# Seventeen swaps on a minibinder for adenylate kinase

The target is an adenylate kinase from an unclassified Pseudomonas, possibly one domain of it. The binder is a 69-residue minibinder.

Target sequence: MSQKIIAVVGVSGVGKSTFLKKLQSKVEFQLLQASDVIRQQIQNKENQHLNAEVLRHANIDENQRLLISGFDRLRDPNALIVILDGHTVIESPSGLVDIDAIVFKSMGVTHLVCLVEDPREILRRRTSDIERARPDRSLSYLETYQLHAQSVGFKISLSLGVPFTVLSSGCLEWMEHIIKEY

Starting binder sequence: MSELKEIKRINFKLNEDVEAAYARKGIVRIKLKDGREIKVKIPGAIQLMAEGNKVLVVTSDKRRYILEF

Predicted starting complex, target first:
Amino acid sequence: MSQKIIAVVGVSGVGKSTFLKKLQSKVEFQLLQASDVIRQQIQNKENQHLNAEVLRHANIDENQRLLISGFDRLRDPNALIVILDGHTVIESPSGLVDIDAIVFKSMGVTHLVCLVEDPREILRRRTSDIERARPDRSLSYLETYQLHAQSVGFKISLSLGVPFTVLSSGCLEWMEHIIKEY
Amino acid sequence: MSELKEIKRINFKLNEDVEAAYARKGIVRIKLKDGREIKVKIPGAIQLMAEGNKVLVVTSDKRRYILEF
């Protein structure tokens, strides 16, 4: 059986962390969060700021190189299923930046799963999360951002020749079915 | 443009938004927001994109389907 490497993507605030925590109580897999992988790979020693917001606004190309190398180092080659908690689009001060398909190919991704959610719920989650700094966004922005992030993931999946699946954040049972049918 | 294939459109006339869509072994499975589950036989289906009440399906041989619910 070949290892399955699933990239679970979706805009910040879609409920990915809750979804994956619940999934892990039902299905065995190694979970790697992209920001954590990057942070561990940096091995900073001198007052570098390592948080999710700083990583999103740093050198995006360098962060993706660190992600690829860190993922290869941290991935358990004996795990049947590895899930990467990641993104297809990065918010930056200058706008949205699409992640290149080569990043997912280099990590050996075998399936992309895009979580989607009602933009009103995404907005609510972003404004109530006082532990993370996030830019304010209108509902129309979040609608466009989420659709764009899905579109980028879809294009990546076409380029890689791998399955692309769309789930609302409440469809945990369907993710269990996808994994079971591997 | 040898990879482009004709788009086939199928309208189920349900007027209901899509909550989930995935494909396995030639079966596209759709969950609608009202709880209904639809199975559509599309040999080779592997990529699904969903917006509103529509699902775009792409097959391994690059055929394209638009399913509207």

Where does the binder sit? On the target, the site combines a strand running from Phe164 to Ser168, the loop residues Gly161 to Pro163 just before it, and helix residues including Leu147, Gln150, Phe154, Trp174 and Glu181. The binder brings its strands 2 and 5 to the target's strand, where backbone hydrogen bonds join the two proteins. Around them, binder side chains cover Trp174 on one side and Phe154 on another, while binder Arg24 forms a salt bridge with target Glu181.

All structures and rankings here are computed predictions; nothing was measured. Each step tries one or two swaps on the template, the best-ranked design so far, and is compared with it.

## E37R

Q: Glu37 lies on the binder's strand 4. What happens when its negative charge becomes the positive charge of arginine?

A: The step ranks worse, so the template keeps Glu37. The old side chain packs against target Trp174. Arg37 does too, and adds a salt bridge with target Glu173. The contacts look richer, so they do not explain the drop.

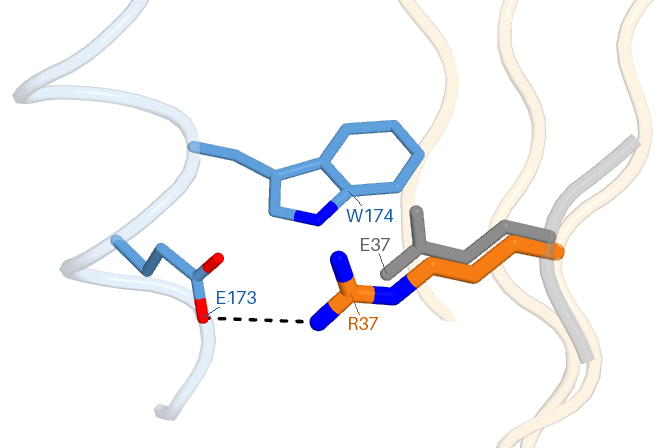
E37R, with the old side chain gray, the new one orange, and the target's Glu173 and Trp174 blue. These views use one predicted model apiece and draw its polar contacts as dashes; the description keeps to bonds found in a majority of the models.

## A20I and I46S

Q: Two strand residues change together: Ala20 on strand 2 grows to isoleucine, and Ile46 on strand 5 shrinks to serine. Can the binder hold its place?

A: This pair ranks far worse, and the template is unchanged. Ala20 had packed on target Leu167, Cys171 and Trp174; Ile20 has only a marginal contact with Ser151. Ser46 trades its backbone hydrogen bonds from Phe164 to Val166 and also bonds to Trp174. The whole pose shifts, and binder Arg24 loses its hydrogen bond to the backbone of Glu181. The extra bulk at 20 may be to blame, but the two swaps cannot be separated.

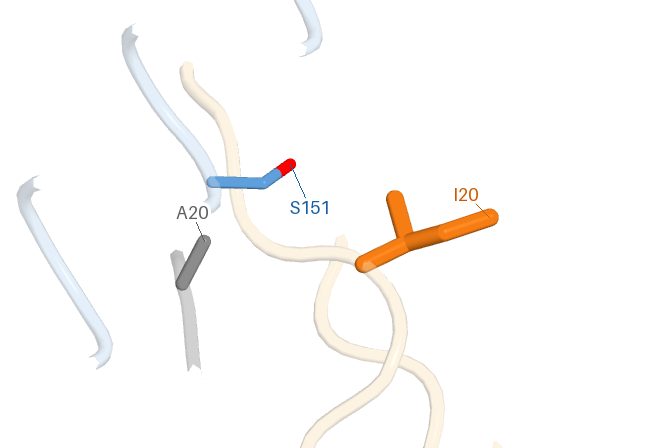
A20I, with the old binder laid onto the new pose and the target's Ser151 shown.

## R29K

Q: Arg29, on strand 3, becomes lysine, keeping its positive charge. Does the shape of the charged group matter?

A: Hardly: the design ranks about the same, and Arg29 stays in the template. Both side chains pack on target Trp174, and Lys29 gains a salt bridge with target Glu181. The likely reason for the small effect is that charge and main contact both survive.

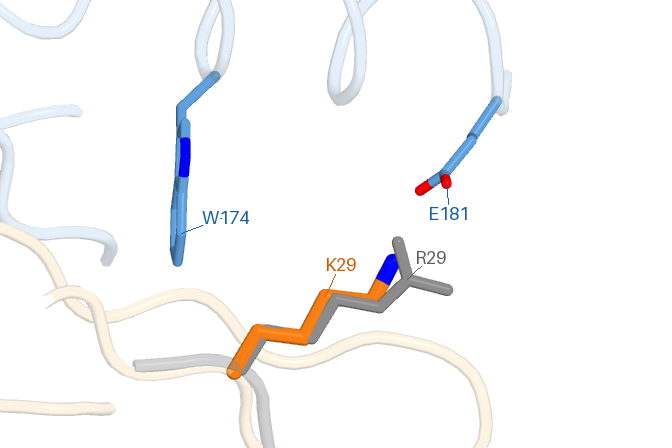
R29K, with the target's Trp174 and Glu181.

## A21L and K31I

Q: Ala21 on strand 2 becomes leucine while Lys31 on strand 3 becomes isoleucine. Does more greasy surface help?

A: No, the pair ranks far worse and is not kept. Residue 21 holds its backbone hydrogen bonds with target Val166, and Leu21 packs on that valine as well. Ile31 still touches Trp174, as Lys31 did. Yet the pose shifts, and binder Ala20 loses Leu167 and Cys171. A larger residue at 21 may push the strand out of place, though this step cannot clear K31I.

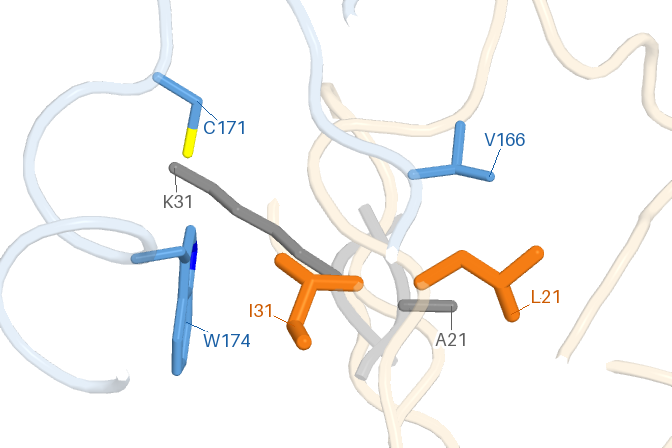
A21L and K31I, with the target's Val166, Cys171 and Trp174.

## E37L and A50E

Q: Here Glu37 on strand 4 loses its charge to leucine, and Ala50 on strand 5 gains one as glutamate. What does the exchange do?

A: It ranks far worse, leaving the template alone. In the template, Glu37 packs on target Trp174, while Ala50 packs on Val166 and its backbone hydrogen-bonds to Gln150. The new design has no pose reliable enough to read, so the contacts cannot say which swap does the harm.

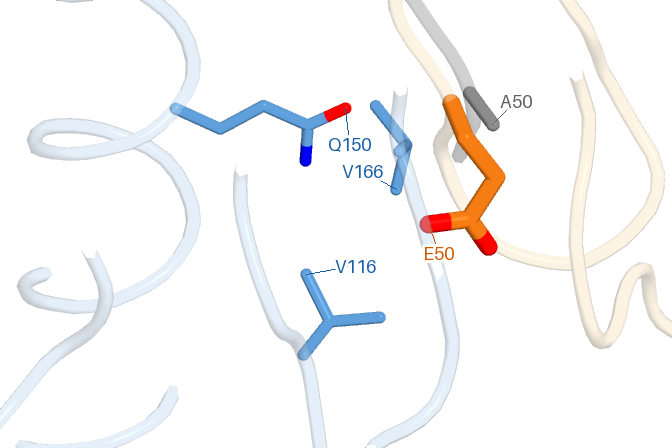
A50E, with the target's Val116, Gln150 and Val166.

## A50D

Q: What if Ala50 alone takes a negative charge, this time as the shorter aspartate?

A: Far worse is the ranking again, and Ala50 remains. Asp50 still packs on target Val166, but the backbone hydrogen bond to Gln150 is gone, and neighboring binder Glu51 loses its contact with Leu147. A likely reason is that a charged group sits poorly against nonpolar Val166.

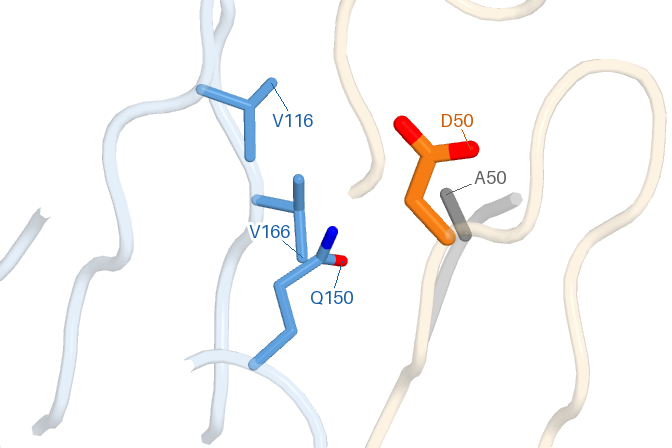
A50D, with the target's Val116, Gln150 and Val166.

## Y22H

Q: Tyr22, on strand 2, becomes histidine: a smaller ring, still aromatic. What is lost or gained?

A: The swap ranks better, and Y22H enters the template. Tyr22 packs on target Thr165, Trp174 and Ile178. His22 keeps all three and adds a hydrogen bond to Thr165. That polar contact, gained without giving up the packing, plausibly accounts for the predicted improvement.

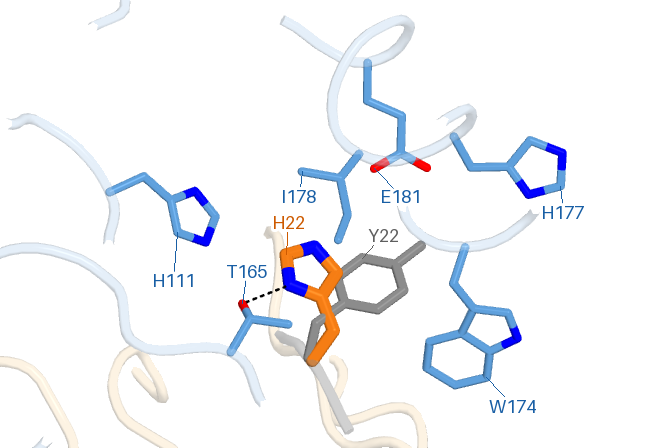
Y22H, with the target's His111, Thr165, Trp174, His177, Ile178 and Glu181.

## M49I

Q: On strand 5, Met49 becomes isoleucine, trading a long, flexible side chain for a branched one. Does it still serve?

A: It ranks far worse, and Met49 stays. The methionine packs on target Leu147, Gln150, Ser151 and Phe154. With isoleucine no dependable pose emerges, so the cause stays open; the shorter reach of isoleucine is one possibility.

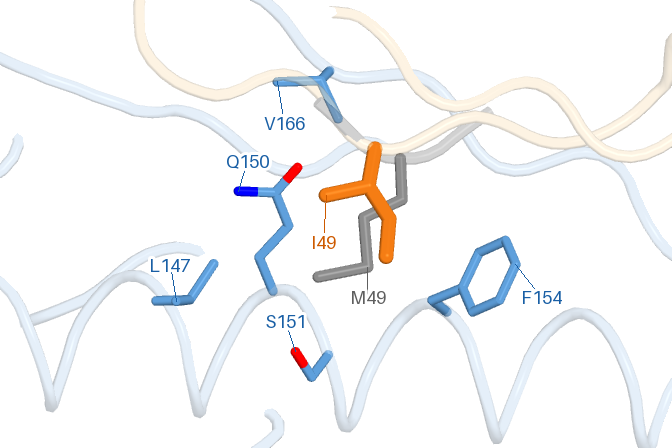
M49I, with the target's Leu147, Gln150, Ser151, Phe154 and Val166.

## I46L and L48V

Q: Two nonpolar residues of strand 5 change for other nonpolar ones, Ile46 to leucine and Leu48 to valine. Can such mild swaps matter?

A: They can: the pair ranks better, and both swaps join the template. Residues 46 and 48 keep their backbone hydrogen bonds with target Phe164. Leu46 newly packs on Val162 and Pro163, and binder Met49 gains Phe164 while losing Leu147. The added nonpolar contact at 46 probably helps, but no step tests either swap alone.

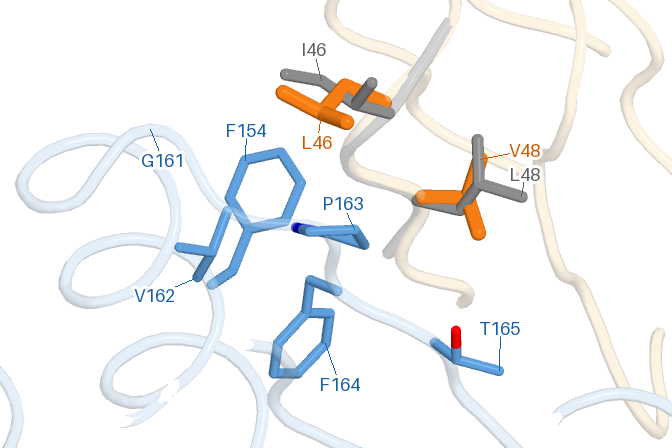
I46L and L48V, with the target's Phe154, Gly161, Val162, Pro163, Phe164 and Thr165.

## L56Q

Q: Leu56, on strand 6, becomes polar glutamine. Does the interface mind?

A: Not noticeably, since the step ranks about the same; the template keeps leucine. Either side chain packs on target Phe154, so the position may depend little on being greasy.

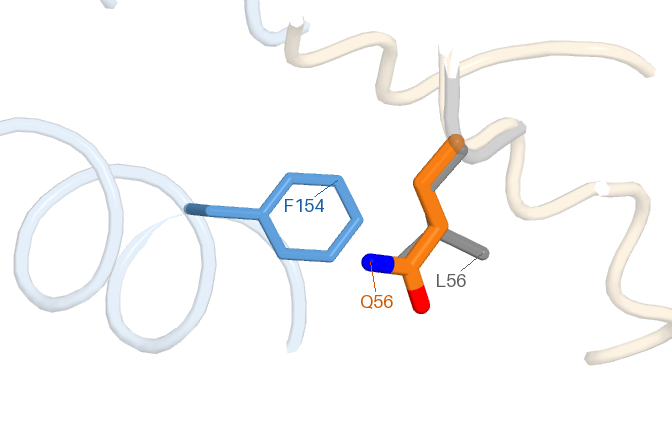
L56Q, with the target's Phe154.

## A20W and E51S

Q: Ala20 on strand 2 is now replaced by tryptophan, the largest side chain, and Glu51 on strand 5 by small serine. Is there room?

A: The pair ranks far worse, and neither swap is kept. Trp20 touches the same target residues as Ala20 did: Leu167, Cys171 and Trp174. But binder Glu19 loses its backbone hydrogen bonds with Ser168, and Lys31 and Glu37 lose Trp174. Ser51 makes only a weak contact with Leu147. Crowding at 20 is a reasonable suspicion, not an isolated cause.

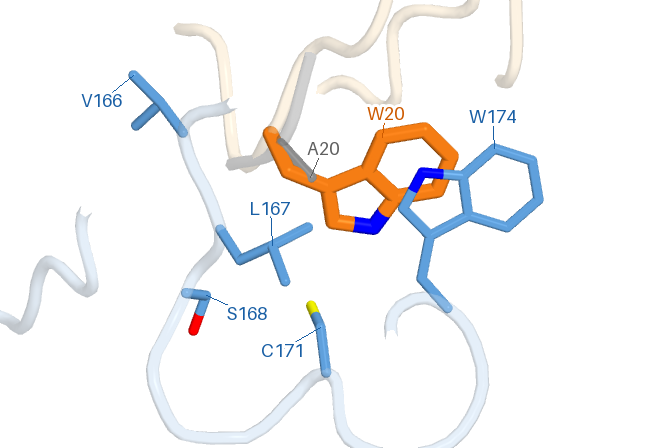
A20W, with the target's Val166, Leu167, Ser168, Cys171 and Trp174.

## Q47Y and E51I

Q: Strand 5 changes twice, with Gln47 becoming tyrosine and Glu51 becoming isoleucine. What does the strand lose or gain?

A: Far worse, says the ranking, so the template holds. Gln47's side chain hydrogen-bonds to the backbone of target Ser157 and Val162; Tyr47 packs widely, on Phe154, Ser157, Leu158, Gly161 and Val162, but makes neither bond. Binder Leu46 also loses its backbone hydrogen bonds with Phe164. Ile51 still packs on Leu147, as Glu51 did. The bulkier ring may disturb the strand, though the swaps came together.

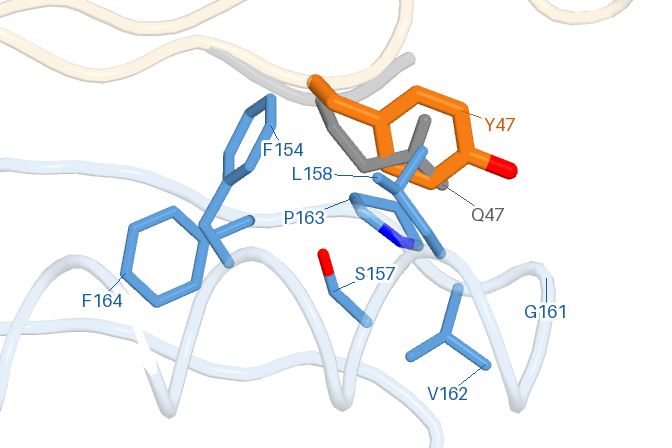
Q47Y, with the target's Phe154, Ser157, Leu158, Gly161, Val162, Pro163 and Phe164.

## E51F and L56I

Q: Suppose Glu51 on strand 5 becomes phenylalanine, and Leu56 on strand 6 becomes isoleucine. Does a large aromatic at 51 change the picture?

A: The design ranks about the same, and the template is not updated. Phe51 packs on target Leu147, and Ile56 on Phe154, exactly the partners the old residues had. Unchanged contacts fit an unchanged ranking.

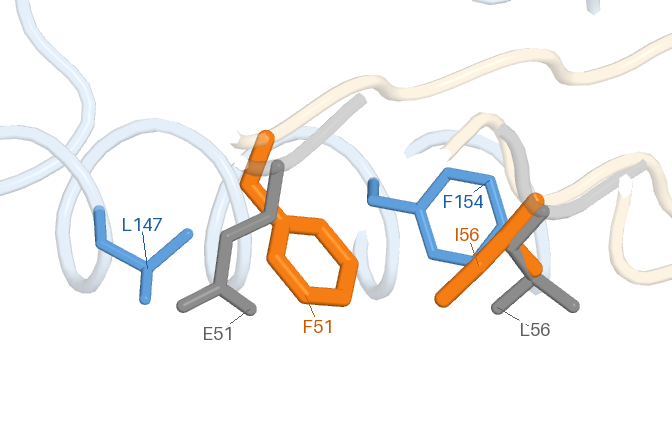
E51F and L56I, with the target's Leu147 and Phe154.

## R29Y and Q47Y

Q: Two tyrosines arrive at once, replacing Arg29 on strand 3 and Gln47 on strand 5. How does the binder take them?

A: Badly: the pair ranks far worse and is dropped. Tyr29 packs on target Trp174 just as Arg29 does. Tyr47 keeps Phe154 and Phe164 but loses Ser157, Leu158 and both side-chain hydrogen bonds. Across the interface, binder Glu19 loses Ser168. Losing glutamine's polar contacts may contribute, but R29Y is not ruled out.

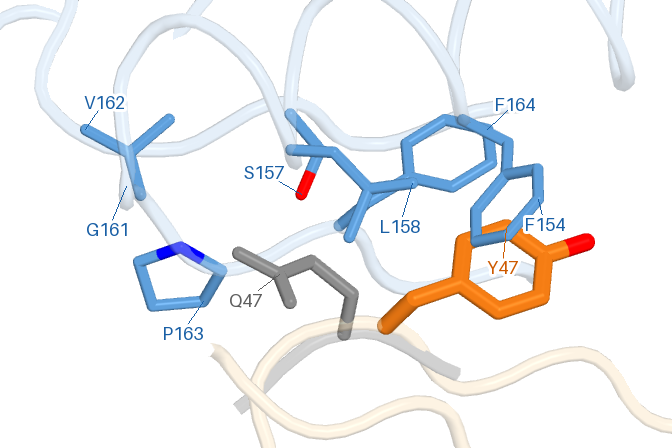
Q47Y, with the target's Phe154, Ser157, Leu158, Gly161, Val162, Pro163 and Phe164.

## A20E

Q: Ala20 becomes glutamate with nothing else altered. Can strand 2 carry a long, charged side chain here?

A: This swap ranks far worse, and alanine stays. Glu20 packs on target Leu167 and Ser168 and hydrogen-bonds to the backbone of Ser168, but contact with Cys171 and Trp174 disappears. Binder Glu19 loses its backbone hydrogen bonds with Ser168, and His22 loses its bond to Thr165. The larger side chain probably disrupts the neighbors more than its new bond repays.

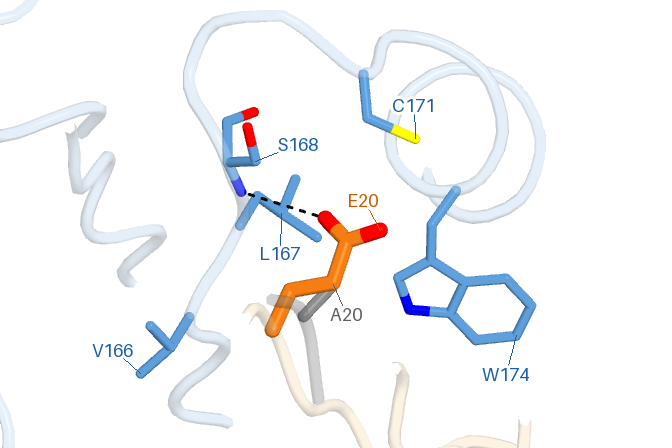
A20E, with the target's Val166, Leu167, Ser168, Cys171 and Trp174.

## A20E and R24T

Q: The same glutamate at 20 now comes with Arg24, also on strand 2, becoming threonine. What does the pair do?

A: It ranks far worse, and the template stands. Glu20 keeps Leu167, Cys171 and Trp174 this time and bonds to the backbone of Ser168, yet binder Glu19 again loses its backbone hydrogen bonds there. Thr24 makes only slight contact with target His177 and Glu181. Being uncharged, it cannot replace arginine's salt bridge with Glu181, a likely added cost, although A20E alone already ranks far worse.

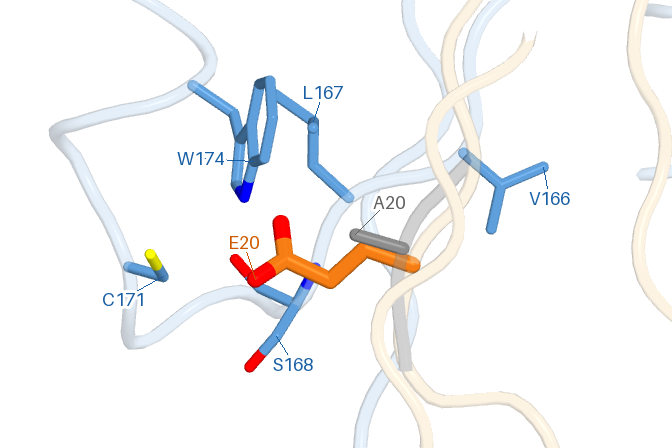
A20E, made together with R24T, with the target's Val166, Leu167, Ser168, Cys171 and Trp174.

## R29K and E51Q

Q: Arg29 on strand 3 becomes lysine again, and Glu51 on strand 5 becomes uncharged glutamine. Does losing that negative charge matter?

A: Apparently little, as the pair ranks about the same; neither swap is carried forward. Lys29 packs on target Trp174 and Gln51 on Leu147, matching the residues they replace. Similar contacts are the simplest explanation.

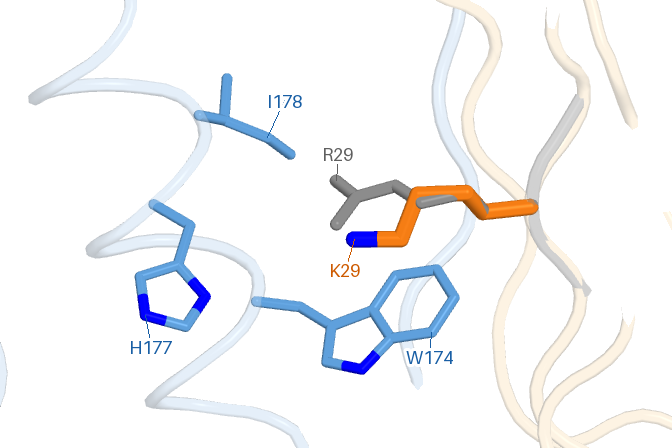
R29K, with the target's Trp174, His177 and Ile178.

## The design that stands at the end

The overall best is the template carrying Y22H, I46L and L48V. It ranks far better than the starting design, and its predicted interface is confident.

Final binder sequence: MSELKEIKRINFKLNEDVEAAHARKGIVRIKLKDGREIKVKIPGALQVMAEGNKVLVVTSDKRRYILEF

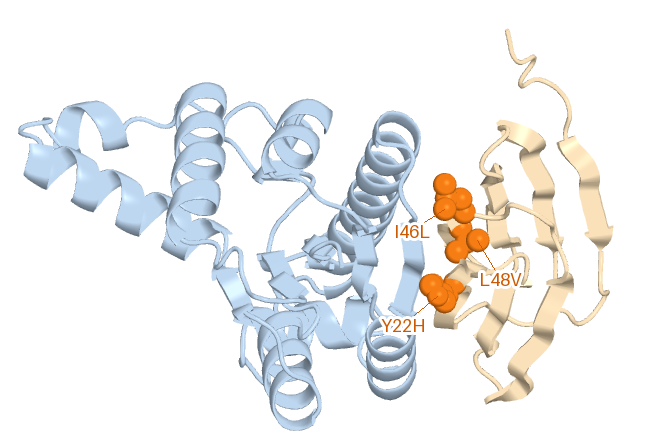
The whole final complex, target pale blue and binder pale orange, with the side chains that differ from the start as orange spheres.

## What this target wants from a binder

The predictions favor a binder whose strands 2 and 5 stay bonded to the target's strand from Phe164 to Ser168. On strand 2, position 20 wants a small residue: isoleucine, tryptophan and glutamate all rank far worse, though only glutamate was tested alone. Position 21 probably also prefers alanine, on the evidence of one paired step. Position 22 suits histidine, which can both pack on Trp174 and hydrogen-bond to Thr165. Arginine at 24 offers a charge match for Glu181, and losing it is best avoided, though it was never tested alone.

On strand 5, leucine at 46 and valine at 48 are favored as a pair. Glutamine at 47 offers polar contacts that tyrosine lacks, and both tyrosine steps rank far worse, each with a partner swap. Methionine at 49 should stay rather than become isoleucine. Position 50 should avoid acidic residues: aspartate fails alone in the ranking, and glutamate does in a pair.

Other positions are more forgiving. Position 29 accepts arginine or lysine against Trp174, position 56 accepts leucine or glutamine against Phe154, and position 51 tolerates phenylalanine or glutamine in paired steps. Glutamate is the better choice over arginine at 37, for reasons the contacts do not show. The broad lesson is to protect the strand pairing first: new contacts rarely make up for disturbing it in these predictions.